Antibody Fv candidates against the sulfur carrier protein ThiS

The site on ThiS from Alphaproteobacteria poses a mixed problem: a greasy strand runs out into a flexible, glycine-rich tail, and acidic side chains stand close beside it. A binder has to cover the hydrophobic part while giving the charged groups suitable partners. ThiS is a small protein that carries sulfur on its C-terminal glycine for the synthesis of thiamin. All structures and effects below were computed with a structure prediction model, and none has been tested by experiment.

Target, ThiS: MIIYLNGEERQVPAGTSLPELIGQLELDPRGVAVERNREIVMKSHWDQTILAEGDQLELVQFVGGG
Starting antibody, VH and VL: VH: QVQLVQSGAEVKKPGSSVKVSCKASGGSIIDFVPSWVRQAPGQGLEWMGWIFPRFGVINYAQKFQGRVIITADESSNTAYMELNSLKSEDTAVYYCAKVDLERTPLGVITVTLAFDIWGQGTMVTVSS VL: DIVLTQTPLSLPVSLGDQASISCRSSQSLLLSDGNNYLHWYLQKPGQSPKLLIYKASNRASGVPDRFSGSGSGTDFTLKISRVEAEDLGVYFCSQTVTPSNVTFGAGTKLELK

Structure prediction before any mutation:
């Protein structure tokens, strides 16, 4: 399926969760912030967040793991 | 071209508060990571804090925790810094700055906290 | 707090000289991504600071190639190969190894002899 990561098209397997995407990007989750479809995704909700076709993700990493 | 334009100079009495504005152009404030740095006369630079409005993330320098409030307003494309309980030691030029964002080859954006664009500065004088 | 110590505090030069400014950190600025989070700024008289070098060695946009940064861990150097009049002012180093603790060196004033 196709998602948009920081304005760029990315193909991921259907059913990919937000933690799985963060792992694919090789990021330390402690220093990551996520906005999905113009809404902040709190870290407490990441495990329950399954990506959908056409999702617009803004994802940043702060230096030093936050 | 990105620009940051700050509000004008202020003269304040001890114990009062000041709120300095920083209006952005050439992009949206929600992605600029507005950051505040001050410089007392003849002195060096002192970081106060930053906000990343898109993500609702704020960090204050420990020295200013409890006295500083940093906000951003997307509709006016303006960031603000409010400093409370002013003392004579708070006399300084207050700068707003934009953080340089770096894209990695994997498409991730890193917040480096290198300040690539600075406002013109706002002189705040605290005197009796 | 991470302390940055700049030397010298004042550097008198003639135009065309090579200049070298040191920044020493109380802790390593090298993070696990292989980058040193040490940045250099120039503040010309009466102006706001301007970013020159980020992550130890990368020139910011529009910065001439006579400016170069080097070093790793705790010891960093900014070099100017041939000083021009527009290079005069105060140079600051800054570290950003954590998002909650940004610090600056005290500055090095580059001035005419």
């Amino acid at each position: 399926m196709i998602i948009y990561l920081n304005g760029e098209e990315r193909q991921v397997p259907a059913g990919t969760s937000l933690p799985e995407l963060i792992g694919q990007l090789e990021l330390d989750p402690r220093g990551v912030a996520v906005e999905r479809n113009r809404e902040i995704v709190m870290k407490s909700h990441w495990d329950q967040t399954i990506l959908a076709e056409g999702d617009q993700l803004e994802l940043v990493q702060f230096v030093g793991g936050g | 071209q990105v620009q940051l334009v700050q509000s004008g100079a202020e003269v304040k009495k001890p114990g009062s508060s000041v709120k300095v504005s920083c209006k952005a152009s050439g992009g949206s404030i929600i992605d600029f990571v507005p950051s505040w740095v001050r410089q007392a006369p003849g002195q060096g630079l002192e970081w106060m804090g930053w906000i990343f409005p898109r993500f609702g993330v704020i960090n204050y320098a420990q020295k200013f925790q409890g006295r500083v409030i940093i906000t951003a307003d997307e509709s006016s494309n303006t960031a603000y810094m409010e400093l409370n309980s002013l003392k004579s030691e708070d006399t300084a030029v207050y700068y707003c700055a934009k953080v340089d964002l770096e894209r990695t080859p994997l498409g991730v954006i890193t917040v480096t906290l290198a300040f690539d664009i600075w406002g013109q500065g706002t002189m705040v004088t605290v005197s009796s | 707090d991470i302390v940055l110590t700049q030397t010298p505090l004042s550097l008198p030069v003639s135009l065309g000289d090579q200049a070298s400014i040191s920044c020493r950190s109380s802790q390593s600025l090298l993070l696990s991504d292989g980058n040193n989070y040490l940045h250099w700024y120039l503040q010309k008289p009466g102006q706001s600071p301007k970013l020159l070098i980020y992550k130890a060695s990368n020139r910011a946009s529009g910065v001439p190639d006579r400016f170069s940064g080097s070093g790793s861990g705790t010891d960093f150097t900014l070099k100017i190969s041939r000083v021009e009049a527009e290079d005069l002012g105060v140079y600051f180093c800054s570290q950003t190894v954590t998002p909650s603790n940004v610090t600056f060196g005290a500055g090095t004033k580059l001035e005419l002899k």

Antibody residues carry the prefix H: or L: and are numbered sequentially along each chain; residues without a prefix belong to the target. In the starting model, CDR-H2 placed H:W50, H:F52, H:F55 and H:V57 over the hydrophobic strand and tail, mainly V60 and F62, while H:R54 formed a salt bridge with E35. CDR-H3 reached N6, E8, L25 and L27 and ran alongside Q61 with backbone hydrogen bonds. The light chain covered the tail through L:L31, L:Y37 and L:P99. This antibody was the first reference.

The first candidate carried H:V111F, in CDR-H3. It ranked worse than the reference, which was kept. H:V111 had rested against V60 and F62, and its backbone had hydrogen-bonded with the backbone of Q61. The model could not place the phenylalanine reliably, so no new contacts can be described. The aromatic ring is much larger than valine's side chain, and the space here was probably too small for it.

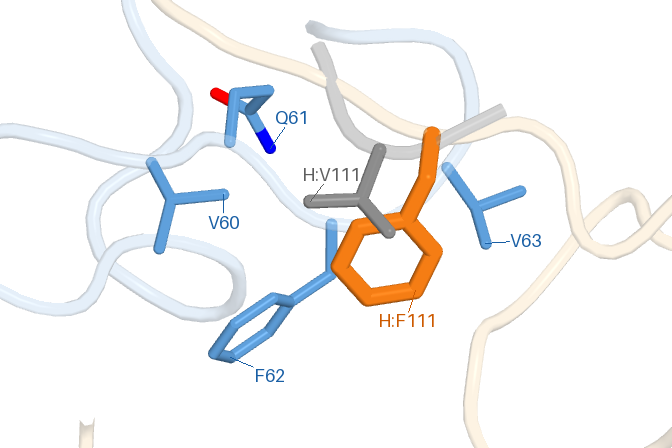
H:V111F, with the old side chain in gray, the new one in orange and the target's V60, Q61, F62 and V63 in blue. Here and below, any dashes link polar atoms that lie close in one sampled model; the discussion ignores those that don't recur across predictions.

Two CDR-H3 substitutions came together in the next candidate, H:R103S and H:L106F. The pair was predicted to impair binding, and the reference stayed. H:R103 had formed a salt bridge with E8 and a side-chain hydrogen bond to the backbone of N6; serine kept no steady contact with the target. H:F106 still lay against L25, as leucine had. The lost charge pairing probably mattered, but this candidate alone cannot divide the effect between the two changes.

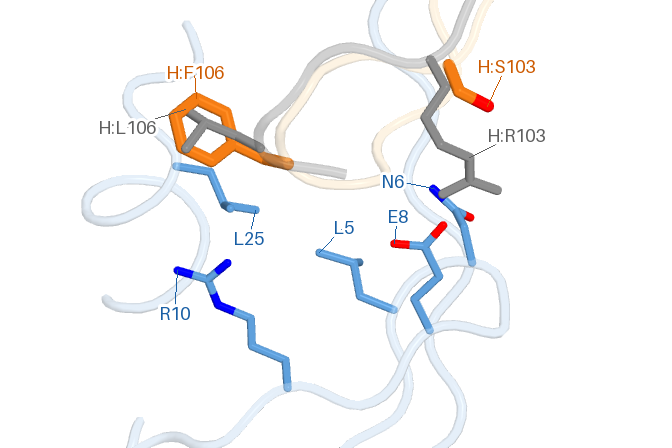
H:R103S and H:L106F, with the target's L5, N6, E8, R10 and L25.

H:R103K was made on the same reference. The calculation found it about equal, and it was not carried forward. Lysine kept both the salt bridge with E8 and the side-chain hydrogen bond to the backbone of N6. Both residues are long and positively charged, which likely explains why one could stand in for the other.

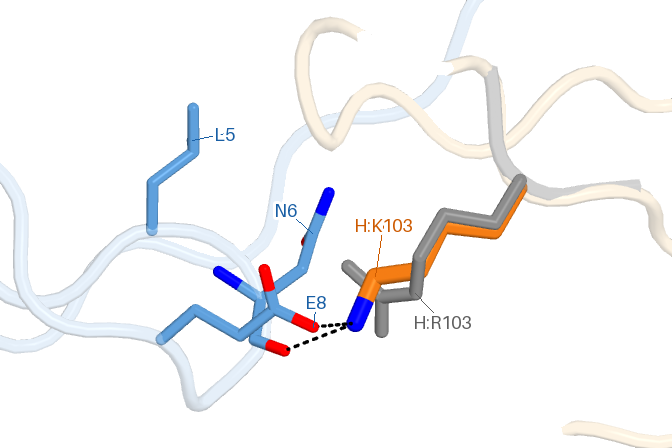
H:R103K, with the target's L5, N6 and E8.

In the light chain, L:T98M in CDR-L3 left the predicted binding essentially unchanged, so the reference stayed as it was. L:T98 had only grazed V63 in the tail, and methionine did no more. With so little contact before or after, the side chain at this position probably had small influence.

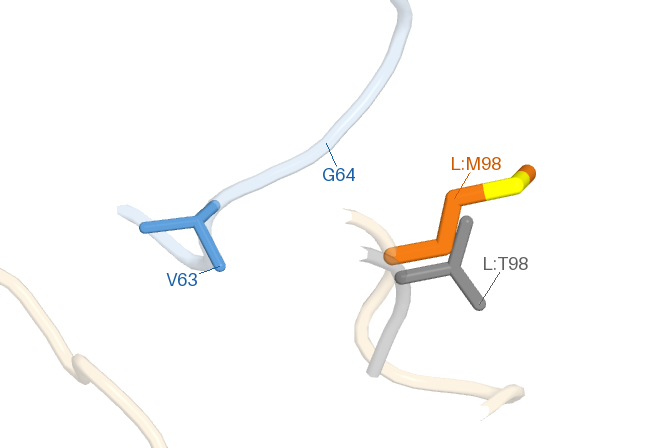
L:T98M, with the target's V63 and G64.

H:R103S was then examined by itself. It was disfavored by the calculation, and arginine remained in the reference. As in the earlier pair, serine lost both the salt bridge with E8 and the side-chain bond to N6. Nearby, H:V111 left V60 but gained a backbone hydrogen bond with V63, and H:F55 reached I40. Serine is short and uncharged, so it presumably could not answer the acidic E8. This result shows that the loss of arginine was harmful in the model without any change at H:106.

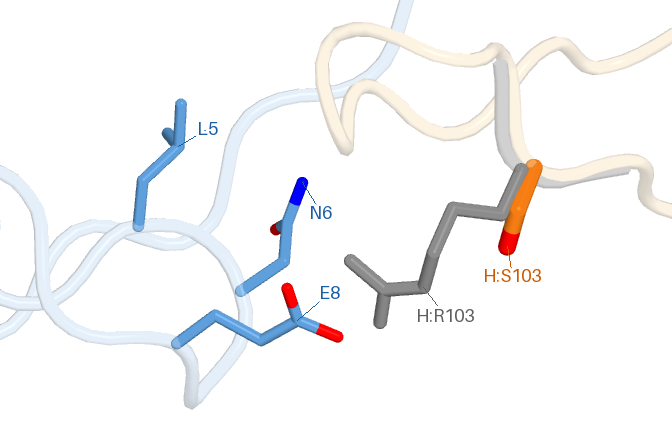
H:R103S, with the target's L5, N6 and E8.

The next candidate had H:G56R, in CDR-H2. It ranked better and became the new reference. Glycine has no side chain and had only brushed I40, in a target loop. Arginine lay against that residue, and the added contact surface is a likely reason for the gain.

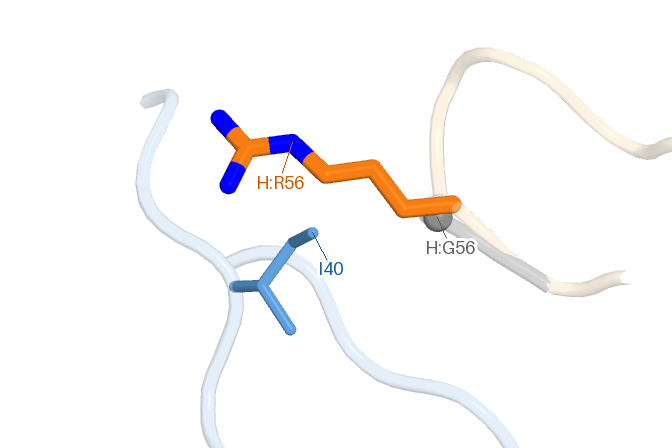
H:G56R, with the target's I40.

On this new reference, H:R56W and H:V111I were combined. The pair ranked far worse, and neither was kept. Tryptophan still covered I40, and isoleucine kept V60, F62 and the backbone hydrogen bonds with Q61 and V63. Elsewhere, H:R54 lost its contact with E58. The contacts at the two changed positions do not explain so large a drop, and the pair does not show which substitution caused it.

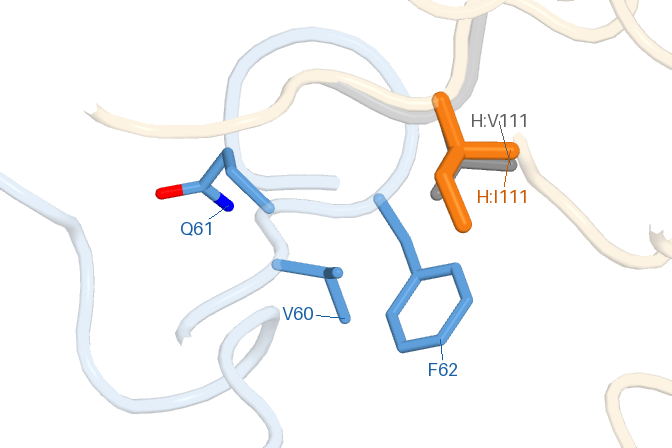
H:V111I, with the target's V60, Q61 and F62.

H:F52M, in CDR-H2, was predicted to impair binding severely, and phenylalanine stayed in the reference. H:F52 had rested on both V60 and F62, whereas methionine touched only V60. H:I109 also lost its contact with V60. Methionine is hydrophobic but has no aromatic ring, and that ring was probably valuable beside the target's own F62.

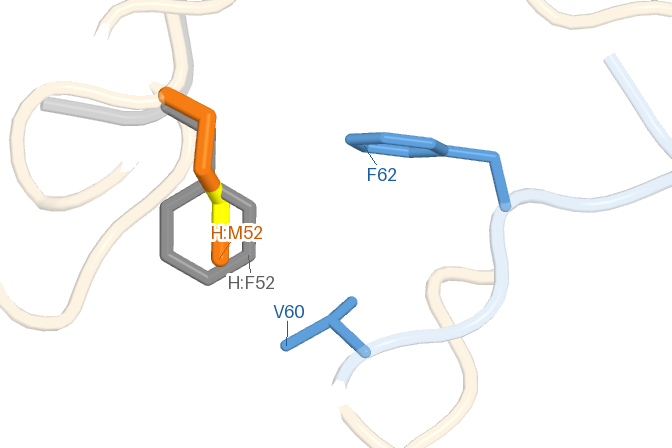
H:F52M, with the target's V60 and F62.

A further candidate joined H:P34S, in CDR-H1, with H:R56G, which restored the original glycine. It ranked worse, and the reference kept H:P34 and H:R56. Position H:34 had no steady contact with the target in either form. Glycine gave up the contact with I40, in line with the earlier gain from arginine, though any share due to H:P34S cannot be separated. Contacts of H:R54 with E35 and of H:V111 with V60 were lost as well.

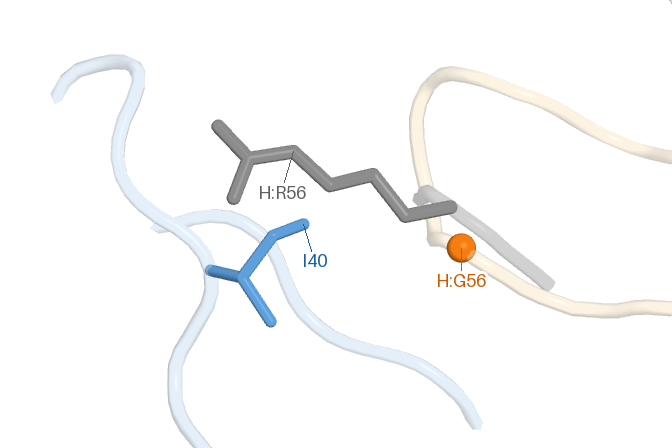
H:R56G, with the target's I40.

H:L106N, in CDR-H3, was favored by the calculation and entered the reference. H:L106 had covered L25 and made a backbone hydrogen bond to R10. Asparagine made only light contact with L5, R10 and L25, so the listed contacts do not account for the improvement. One possibility is that a polar side chain suited this edge, near the charged R10, better than an exposed greasy one.

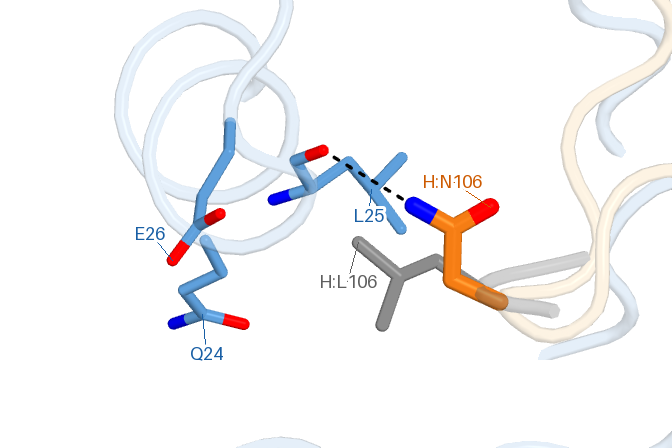
H:L106N, with the target's Q24, L25 and E26.

L:P99S, in CDR-L3, came out level with the reference and was not adopted. L:P99 had lain against F62. Serine did too, and its backbone formed a hydrogen bond with the backbone of V63. Serine offers less hydrophobic surface than proline, and the extra hydrogen bond may have offset that.

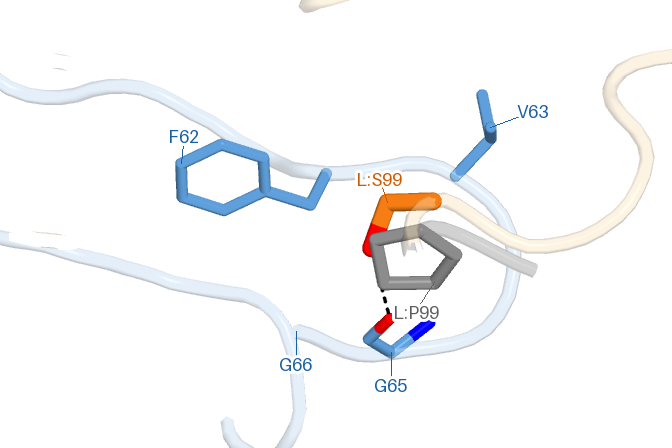
L:P99S, with the target's F62, V63, G65 and G66.

H:F52M returned together with H:V111A. This pair ranked worse, and the reference did not change. H:M52 still touched V60 and F62, but alanine touched neither with its side chain, although its backbone bonded with Q61 and V63. Alanine's small size probably left the strand less well covered, while the methionine had already been unfavorable by itself; their shares here remain unresolved.

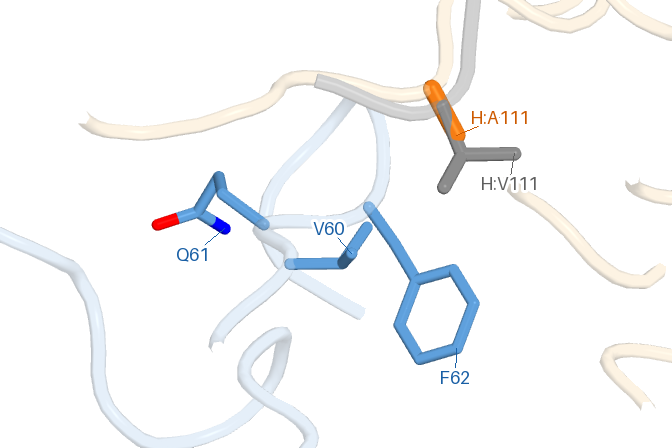
H:V111A, with the target's V60, Q61 and F62.

H:F52M was then made alone on the current reference. Once more it ranked far worse, and it was dropped. Methionine kept contact with both V60 and F62 this time, while H:R54 lost its contact with E58. The contact partners at H:52 were therefore the same as before, which suggests that the aromatic character of the side chain counted, beyond simply reaching these residues.

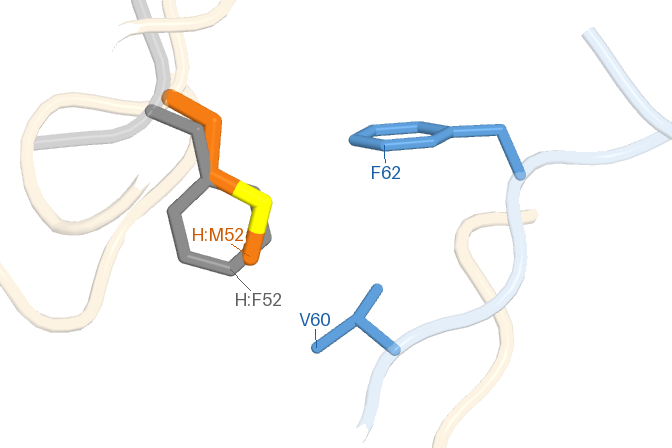
H:F52M, with the target's V60 and F62.

Two CDR-H2 substitutions, H:P53L and H:V57L, were made together. The pair was predicted to improve binding and became part of the reference. H:53 had no steady contact with the target before or after. H:V57 had rested on F62, and the larger leucine did the same; in the light chain, L:P99 gained contact with G65. More hydrophobic surface against F62 is a plausible reason, but the two changes were never separated, so the credit belongs to the pair.

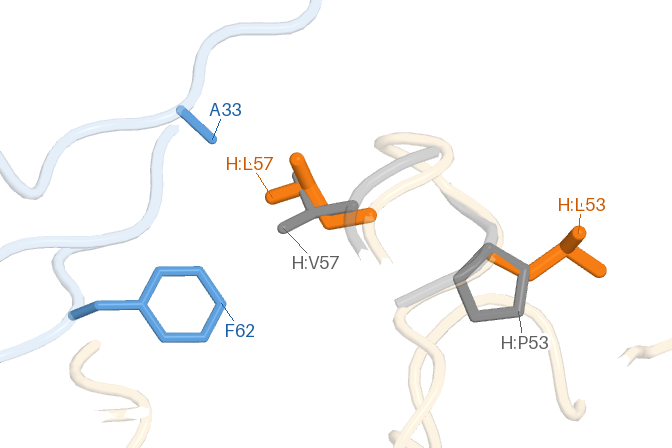
H:P53L and H:V57L, with the target's A33 and F62.

On this reference, H:V111A was examined alone and ranked worse, so valine was retained. Alanine kept the backbone hydrogen bond with Q61 and the contact with F62 but lost V60. L:P99 also lost G65. The smaller side chain likely left part of the hydrophobic strand uncovered.

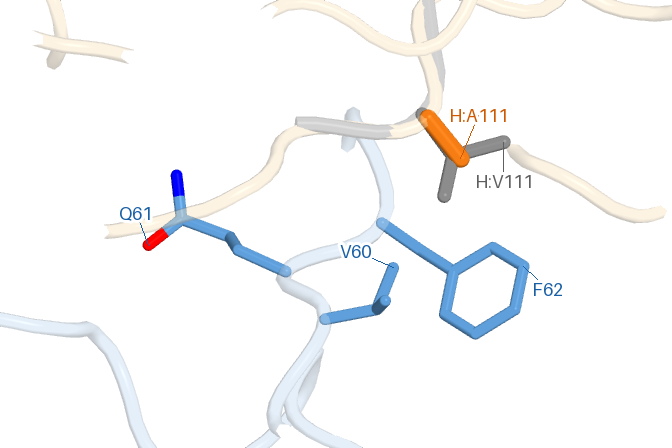
H:V111A, with the target's V60, Q61 and F62.

H:F52M on the same reference was again strongly disfavored by the calculation, and phenylalanine stayed. Methionine touched V60 and F62 as phenylalanine had, but H:D31 now stood close to E58, placing two negative charges near each other. That repulsion may have added to the loss of the aromatic ring.

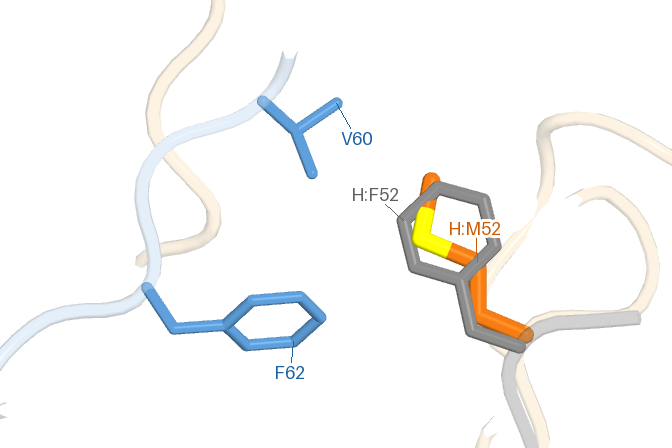
H:F52M, with the target's V60 and F62.

H:V111L ranked worse too, leaving the reference unchanged. Leucine kept F62 and the backbone hydrogen bond with Q61 but lost V60, and neighboring H:I109 lost V60 as well. Leucine is only slightly larger than valine, yet the added bulk probably fitted poorly here.

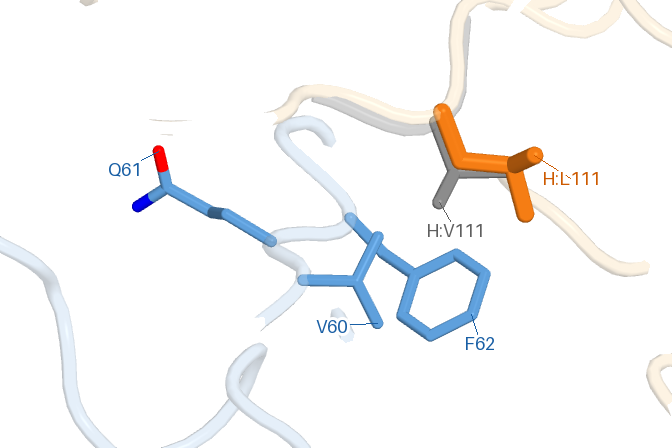
H:V111L, with the target's V60, Q61 and F62.

The best candidate overall therefore carried H:P53L, H:G56R, H:V57L and H:L106N, and it ranked far better than the starting antibody in the calculation.

Best antibody, VH and VL: VH: QVQLVQSGAEVKKPGSSVKVSCKASGGSIIDFVPSWVRQAPGQGLEWMGWIFLRFRLINYAQKFQGRVIITADESSNTAYMELNSLKSEDTAVYYCAKVDLERTPNGVITVTLAFDIWGQGTMVTVSS VL: DIVLTQTPLSLPVSLGDQASISCRSSQSLLLSDGNNYLHWYLQKPGQSPKLLIYKASNRASGVPDRFSGSGSGTDFTLKISRVEAEDLGVYFCSQTVTPSNVTFGAGTKLELK

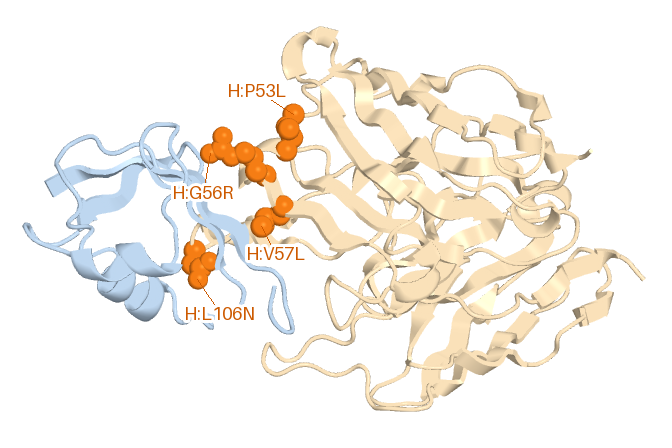
The whole complex, with the target in pale blue, the binder in pale orange and the side chains that differ from the start as orange spheres.

Taken together, the predictions favor a binder that covers V60 and F62 closely and meets the acidic residues with positive charge. At H:52 they favor an aromatic phenylalanine; methionine was unfavorable every time, even when it touched the same residues. At H:111 they favor valine: alanine, leucine and phenylalanine each ranked worse alone, while isoleucine was seen only beside another change. At H:103 a long, positive side chain, arginine or lysine, is expected to serve E8 and N6, and a short neutral one is best avoided. At H:56 arginine over I40 was preferred to glycine, while tryptophan remains unresolved. Asparagine was preferred to leucine at H:106, for reasons the contacts leave open. Leucine at H:57 looks suitable against F62, but only as part of a pair with H:P53L. L:98 and L:99 tolerated the single changes made there. H:W50, H:R54, H:F55, H:V108, H:I109, L:L31 and L:Y37 also line the modelled interface, but they were never varied, so their importance is inferred from contacts alone.